One glutamine stands out on this target. It sits on a strand next to a valine, and the starting nanobody reaches it with three separate CDR2 residues. The target is a CoiA nuclease-like domain-containing competence protein from Bacteroidota.

Target sequence: MKFALIEGKRTEATKGAKGSCPSCGSELIARCGELKVNHWAHKSIRKCDSWWEKETEWHRSWKAHYPNDWQEIVMSDEITGEKHIADVRTIHNLVIEFQHSHIKTQERISREKFYKNLIWIVDGTRLQRDYPRFLRSFESFRQVQEGVFIVDFPDEVFPKSWLKSTVPVVFDFHGFSANGHDEIKNTLWCLLPQQQKTQAVVIGLKRSAFVKITHNHEKLFITKNKPEQQQPLTSLTSSRNIQRRGPLIDYIEKRQSSNQHRTRKGKRK

Starting nanobody: QVQLQESGGGLVQPGGSLRLSCAASGTSSLSFLVGWYRQAPGKERELVASILSGGRTGYAESVEGRFTISRDNVKNTLYLQMNSLKPEDTAMYYCRDFLDDSWGQGTQVTVSS

Structure prediction before any mutation:
């Protein structure tokens, strides 16, 4: 954990410090070695949040894209009193969870129900063969728009635990470089939720675009177009400013527009 | 769940035109990604055209420049304008909502000399 409570204040670990867990109230001990970033650990071996996995460098690198005030947010169910720590909760009430280890289907369902407005970021390199399998399957993806793909046999590509997600699942294959040596590895691959699971819709987007969208918007995308809704009587510009698409679709449409102007000029490859 | 019904198919001479329509009904509207497929006898279904909610289009190479996909988000309807029709365009045409994974029943287009 990055933060503990010391006198009611969220505090990063310093050598010899003691604090309390924001979720369970149990004692935390600062771990301030040279091999790992400073962090808090529970004094006992027990886990306080059954959904909280051990923090890795991958988790810290992802959290670093977001303000400290959005990281490690305690959320409570007001009816049951159930408490969990969200990896990130934005000011737009979007929860982002970073999943490195295997997740059981029942745990995924429970976490999606608890957080409600959730996006998963999944470590797509959990097993050594996971990226090679994705890469080989990519040849069979059918591109219907630039960066928008239909996957005919999604159970051959993605772990079953993710296929029935009710929220977007973004696979990160650890392509942090923008230099383009492996464009597929450097791309985030967003598996969209679907009601009928015969095929999957998968969208490729840049890491920088994902981070920008999630900073500025409550949702990544809107599944259905809605008819124009009734406007407030006092708004003169509301009908022209109605956003009918999610930010992911706007990103896709802007990207394709740029590429259309560039066709035929440099096509020798 | 959206329900899709195609119309506008028929028999036409080579070089002719048809306009297909796909009405969406039920408890929800068309998703942000919809399109047209066709299936000729003895062949697999193939993607003909797709359209995003903002109007961005994509076409199969065999129909580009001859076919135009459009959508009316208010009427909840998808269209395919087919011009310069060829005998090779003879197929059953289906509309599809990719996110709802829904198909229409199809409408037959026959181009014969």
């Amino acid at each position: 954990m990055k933060f503990a409570l010391i006198e009611g204040k969220r505090t990063e670990a310093t050598k010899g410090a003691k604090g309390s867990c924001p979720s369970c109230g149990s004692e935390l001990i600062a771990r301030c070695g040279e091999l790992k970033v400073n962090h808090w650990a529970h004094k006992s071996i027990r886990k306080c949040d059954s959904w909280w996995e051990k923090e890795t460098e991958w988790h810290r690198s992802w959290k670093a894209h977001y303000p400290n005030d959005w990281q490690e947010i305690v959320m409570s169910d007001e009816i049951t009193g159930e408490k969990h720590i969200a990896d990130v909760r934005t000011i737009h009430n979007l929860v982002i969870e970073f999943q490195h280890s295997h997740i059981k289907t029942q745990e995924r369902i429970s976490r999606e129900k608890f957080y409600k407005n959730l996006i998963w970021i999944v470590d797509g390199t959990r097993l050594q063969r996971d990226y090679p399998r994705f890469l080989r399957s990519f040849e069979s993806f059918r591109q219907v728009q630039e960066g928008v793909f239909i996957v005919d046999f999604p159970d051959e590509v993605f772990p079953k635990s993710w296929l029935k997600s009710t929220v977007p699942v973004v696979f990160d294959f650890h392509g942090f470089s923008a230099n383009g040596h492996d464009e597929i590895k450097n791309t985030l691959w967003c598996l969209l939720p679907q009601q009928q699971k015969t095929q999957a819709v998968v969208i490729g987007l840049k890491r920088s675009a994902f981070v920008k969208i999630t900073h500025n918007h409550e949702k990544l995308f809107i599944t259905k177009n809605k008819p124009e809704q009734q406007q407030p009587l006092t708004s003169l510009t509301s009908s022209r400013n109605i956003q009918r698409r999610g930010p992911l679709i706007d990103y896709i449409e802007k990207r394709q527009s740029s590429n259309q102007h560039r066709t035929r000029k440099g096509k020798r490859k | 769940q959206v329900q899709l019904q195609e119309s506008g198919g028929g028999l036409v001479q080579p070089g002719g035109s048809l306009r297909l329509s796909c009405a969406a009904s039920g408890t929800s509207s068309l998703s942000f990604l919809v399109g047209w497929y066709r299936q000729a006898p003895g062949k697999e279904r193939e993607l003909v055209a797709s359209i995003l909610s903002g109007g961005r289009t994509g076409y199969a190479e065999s129909v580009e420049g001859r076919f135009t996909i459009s959508r009316d988000n208010v009427k909840n309807t998808l269209y395919l304008q087919m011009n310069s029709l060829k005998p090779e365009d003879t197929a059953m045409y289906y509309c599809r909502d990719f996110l709802d994974d829904s198909w229409g029943q199809g409408t037959q287009v026959t181009v014969s000399s």

Every structure and binding change here is computed, not measured, and may be mistaken. Numbering runs sequentially along each chain, with no antibody scheme. That glutamine is the target's Q145. Substitutions are always in the nanobody, and each variant is compared with the parent sequence, the best design up to that point.

## S50G

Versus the parent sequence, the S50G variant is predicted to be a far weaker binder. S50, in CDR2, hydrogen bonds to the target's Q145 and to the backbone of V144. Glycine has no hydroxyl and makes the chain more flexible, either of which could explain why the variant finds no reliable pose.

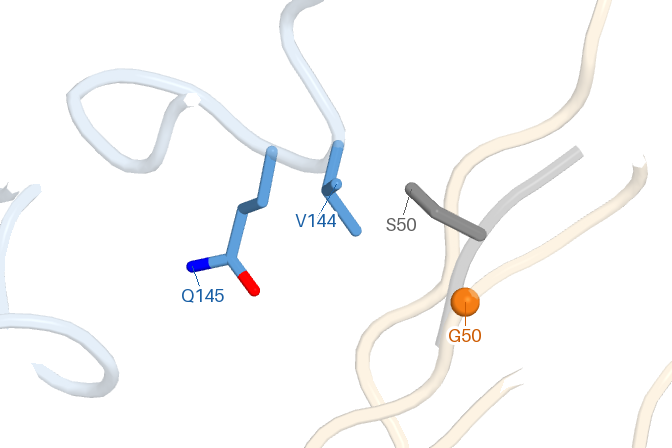
S50G beside target V144 and Q145, with the old side chain gray, the new one orange and target residues blue. These views use one predicted model apiece and draw its polar contacts as dashes; the discussion ignores those that don't recur across predictions.

## T57L+D97N

With T57L+D97N, predicted binding drops sharply. T57 in CDR2 only grazes target Q145, and D97 in CDR3 only grazes target K224. Such light contacts do not explain why the complex fails to settle.

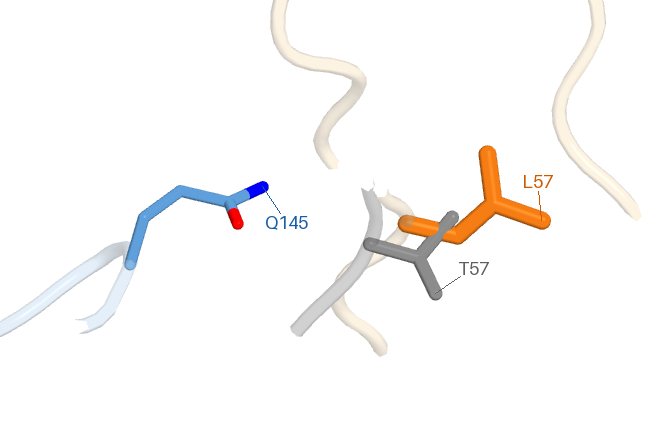
T57L next to target Q145.

## S31Y+R56Y

With S31Y+R56Y, the modelled complex seems much more loosely bound, with no dependable pose. S31 in CDR1 brushes target T223 and K224, while R56 in CDR2 bonds to Q145 and both bonds to and packs against E253. Two bulky rings may be hard to fit here, though either could be responsible.

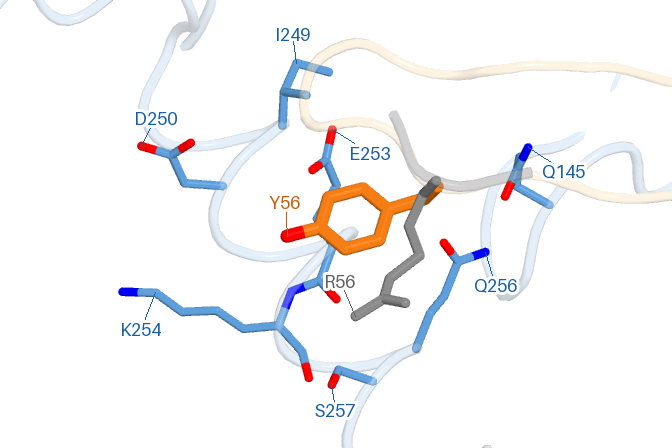
R56Y laid onto the earlier pose, near target Q145, E253 and K254.

## R96N

The R96N variant is predicted to bind about as well as its parent. The shorter asparagine gives up this CDR3 arginine's hydrogen bond to target Q199, while the nanobody's F32 gains packing on target I203. That bond looks dispensable, but the parent stays.

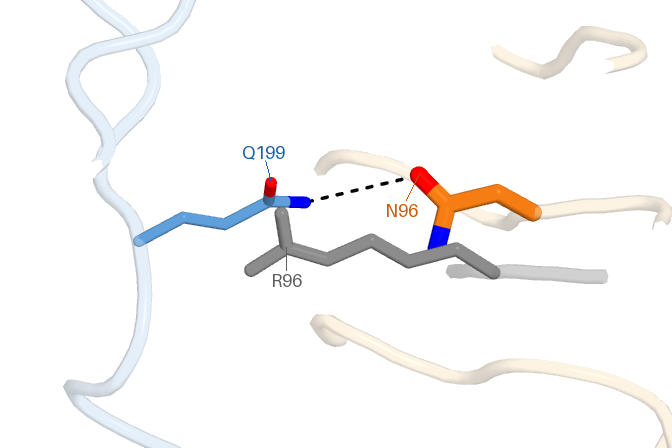
R96N next to target Q199.

## S31D+F98K

Computed binding falls steeply with S31D+F98K, and no convincing pose emerges. S31 makes only light contact, but F98 in CDR3 packs against target V144 and I150. A charged lysine on that greasy surface is the likely problem, although the aspartate may contribute.

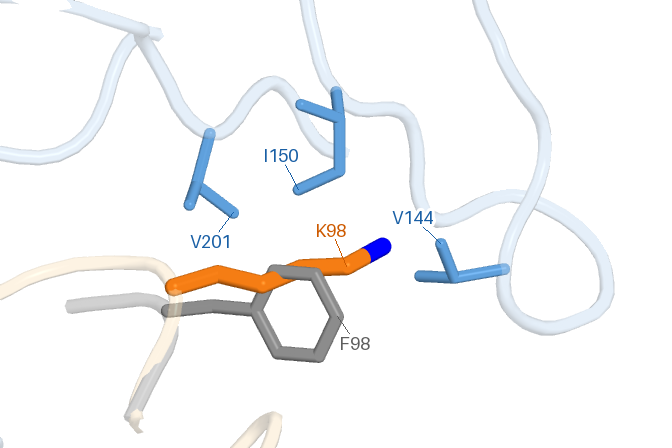
F98K laid onto the earlier pose, against target V144, I150 and V201.

## G54N+D100Q

With G54N+D100Q, the modelled complex seems more tightly bound. Position 54 in CDR2 trades a backbone hydrogen bond to target E253 for light contact with I222 and K224. Position 100 in CDR3 loses its salt bridge to K224 and now skims Q195 and Q196.

The pose shifts and sheds a few other contacts, but the nanobody's L33 gains target V148 and V201, and its L52 gains V148. This added hydrophobic packing may outweigh the lost bonds. Both substitutions enter the parent sequence.

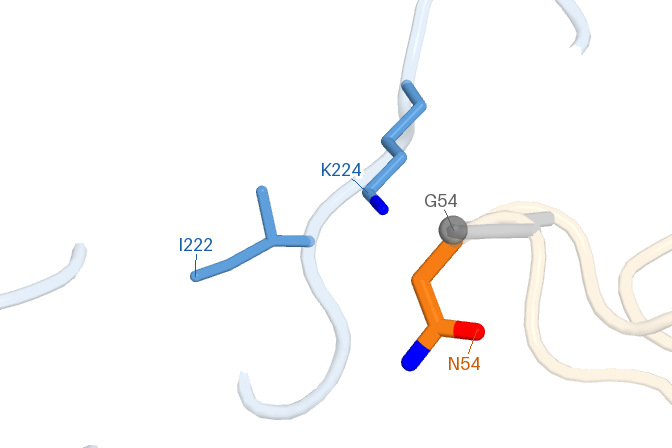
G54N near target I222 and K224, with the old binder laid onto the new pose.

## N54D

Versus the new parent, N54D is predicted to be the stronger binder. Aspartate still only brushes target I222 and K224, now with Q230 and Q231 too. As the pose shifts, the nanobody's S53 gains a hydrogen bond to the backbone of target I222, and its R56 loses one to that of E146. The benefit may come from reseating CDR2, since no salt bridge to K224 appears. D54 is carried forward.

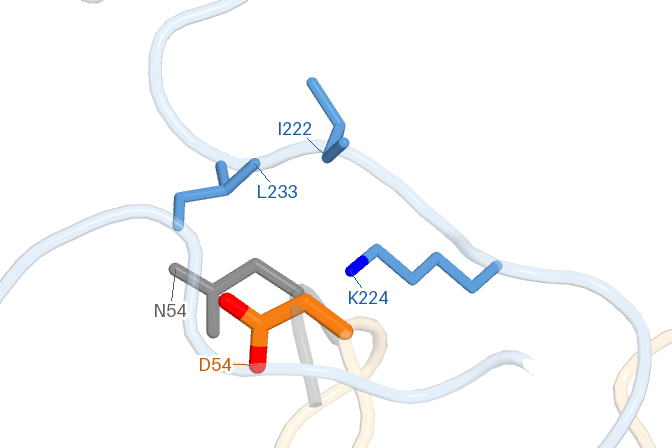
N54D among target I222, K224 and L233.

## I51D+G58R

Predicted binding goes down heavily with I51D+G58R, both in CDR2. Position 51 hardly touches the target either way. G58's backbone bond to target Q145 gives way to an arginine that packs on Q143 and Q145 and bonds to the Q143 backbone.

The shifted nanobody gains a salt bridge from R56 to target E253, but F32, L33 and L52 lose target I203, V201 and V148, respectively. New polar contacts appear to be poor payment for hydrophobic ones.

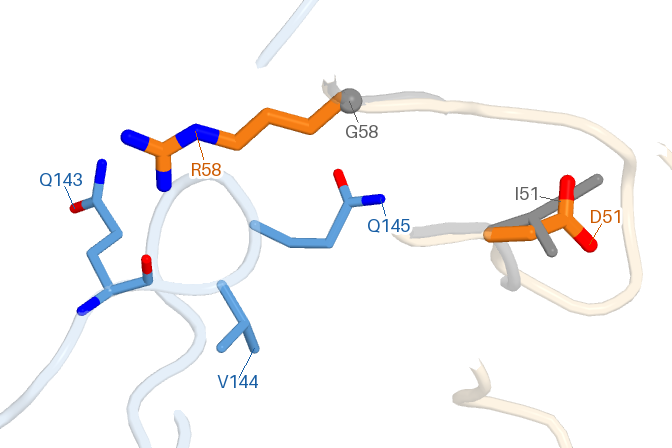
I51D+G58R near target Q143, V144 and Q145, with the old binder laid onto the new pose.

## F98M

With F98M, the computed complex seems far looser and has no trustworthy pose. The parent's F98 rests on target I150. Methionine is also hydrophobic, so the inference is that this spot needs the ring's flat, rigid shape as well as its greasiness.

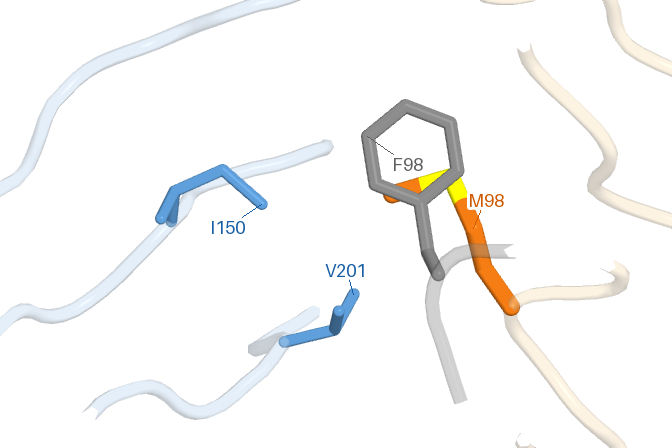
F98M beside target I150 and V201.

## L33E

The L33E variant is expected to bind far more weakly than the parent. L33 in CDR1 lies against three target valines, V144, V148 and V201. Glutamate would shed water there with no opposite charge to meet, which probably explains the lack of a settled pose.

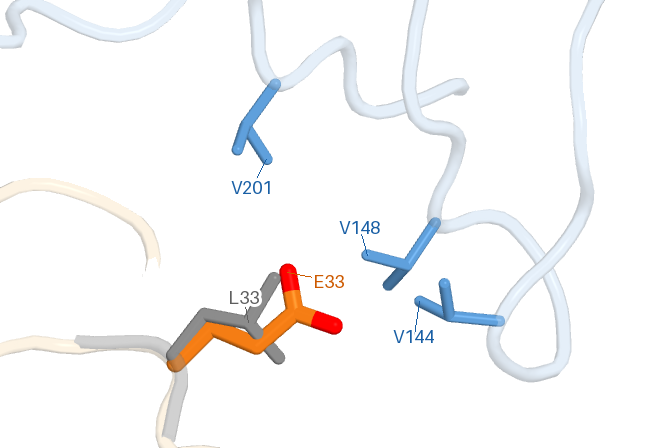
L33E laid onto the earlier pose, facing target V144, V148 and V201.

## T57S+R96L

With T57S+R96L, predicted binding declines sharply. S57 gains a hydrogen bond to target Q230, but L96 loses arginine's bond to Q199 and finds no lasting contact. The pose moves, taking the nanobody's L52 off target Q145. Since R96N was tolerated in an earlier parent, the Q199 bond alone is an unlikely explanation.

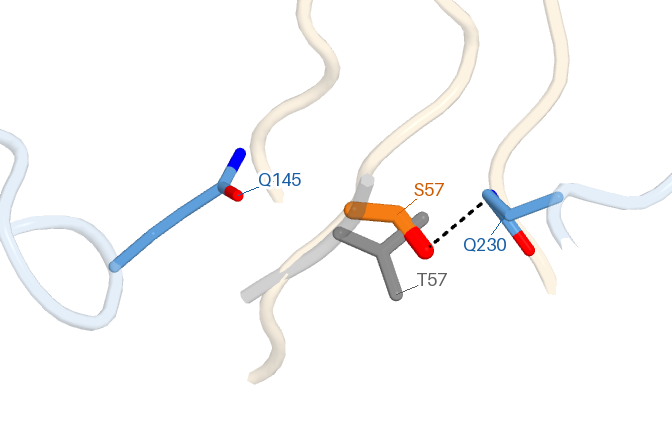
T57S near target Q145 and Q230.

## L33I+D54Y

With L33I+D54Y, the modelled complex seems about as tightly bound. Isoleucine keeps target V144 and V201 but misses V148, and tyrosine only skims I222 and Q231. In the shifted pose, the nanobody's R56 gains a salt bridge to target E146, while its S53 and N73 lose bonds to the backbone around K224. Gains and losses may cancel, and the parent is unchanged.

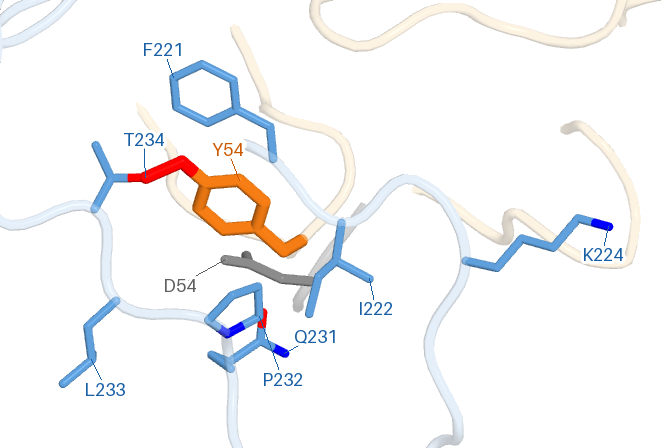
D54Y near target I222, K224 and Q231.

## F32Y+S53A

Against the parent, F32Y+S53A is predicted to be the stronger binder. Y32 in CDR1 keeps target I203 and F221 but leaves L192. A53 in CDR2 loses serine's bond to target I222, while still packing on T223 and bonding backbone to backbone with K224. The pose shifts, but these contacts do not explain the gain. Both substitutions are kept.

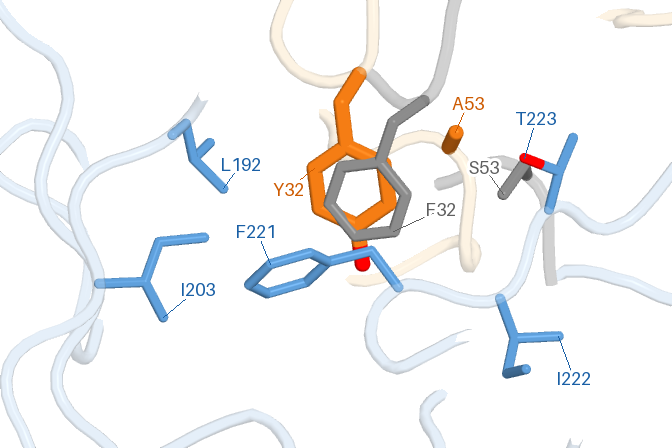
F32Y+S53A with target L192, I203, F221, I222 and T223.

## D54L+T57L

Computed binding drops a long way with D54L+T57L. L54 now packs on target F221, while L57 brushes Q145 as threonine did. Despite new contacts from the nanobody's R56 and G58, the shift pulls Y32 off target I203 and L52 off V148, and breaks A53's backbone bond to K224. The new packing may come at the expense of a better overall fit.

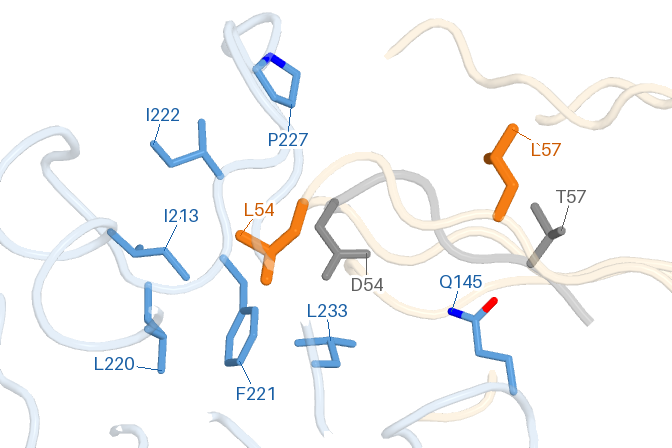
D54L+T57L near target Q145, F221 and I222.

## G55N+D101T

With G55N+D101T, the predicted complex seems much more loosely bound. Position 55 in CDR2 has no steady contact before or after. The nanobody docks differently, with position 101 in CDR3 leaving target Q196 for T166 and P193. Glycine may be needed to shape CDR2, but the pair cannot be separated.

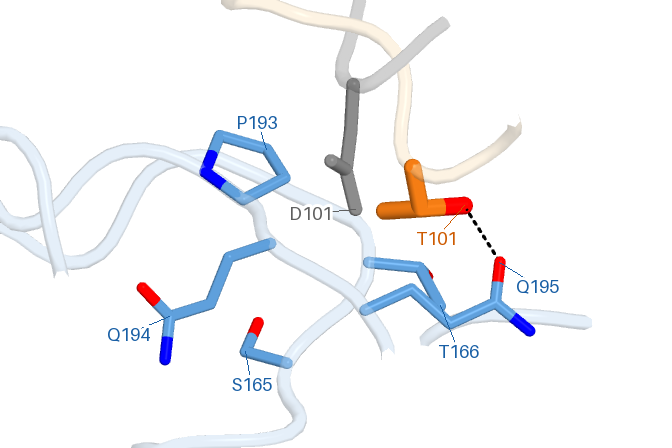
D101T near target T166 and P193, with the old binder laid onto the new pose.

## What the target wants

The best design is F32Y+S53A+G54D+D100Q, with a confidently modelled interface and far stronger predicted binding than the start.

Final nanobody: QVQLQESGGGLVQPGGSLRLSCAASGTSSLSYLVGWYRQAPGKERELVASILADGRTGYAESVEGRFTISRDNVKNTLYLQMNSLKPEDTAMYYCRDFLQDSWGQGTQVTVSS

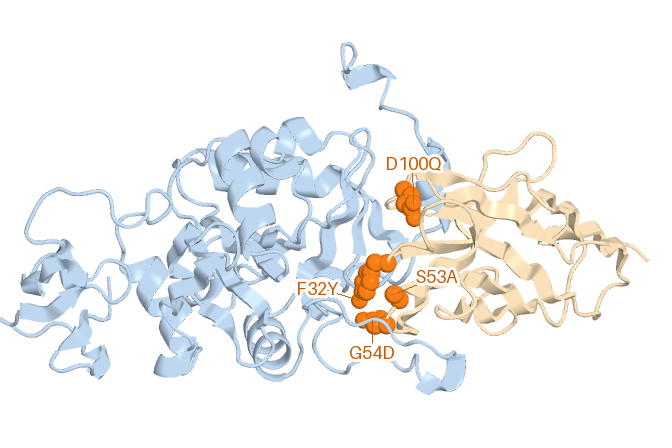
The final complex, with the target pale blue, the nanobody pale orange and side chains that differ from the start as orange spheres.

The predictions favor a binder that covers the target's hydrophobic strand residues. That means an aliphatic side chain at 33 against target V144, V148 and V201, phenylalanine at 98 against V144 and I150, and an aromatic ring at 32 against I203 and F221. The nanobody's L47, L52 and L99, never varied, extend this surface.

Around it, they favor serine at 50 bonding to target Q145, and a small residue at 53 whose backbone pairs with target K224, supported by framework N73. Aspartate is preferred to asparagine at 54, and the best design has neutral glutamine at 100.

They argue against charge on the hydrophobic patch, methionine at 98 and glycine at 50. Be wary, too, of any new contact that pulls the binder off the target's valines and I203.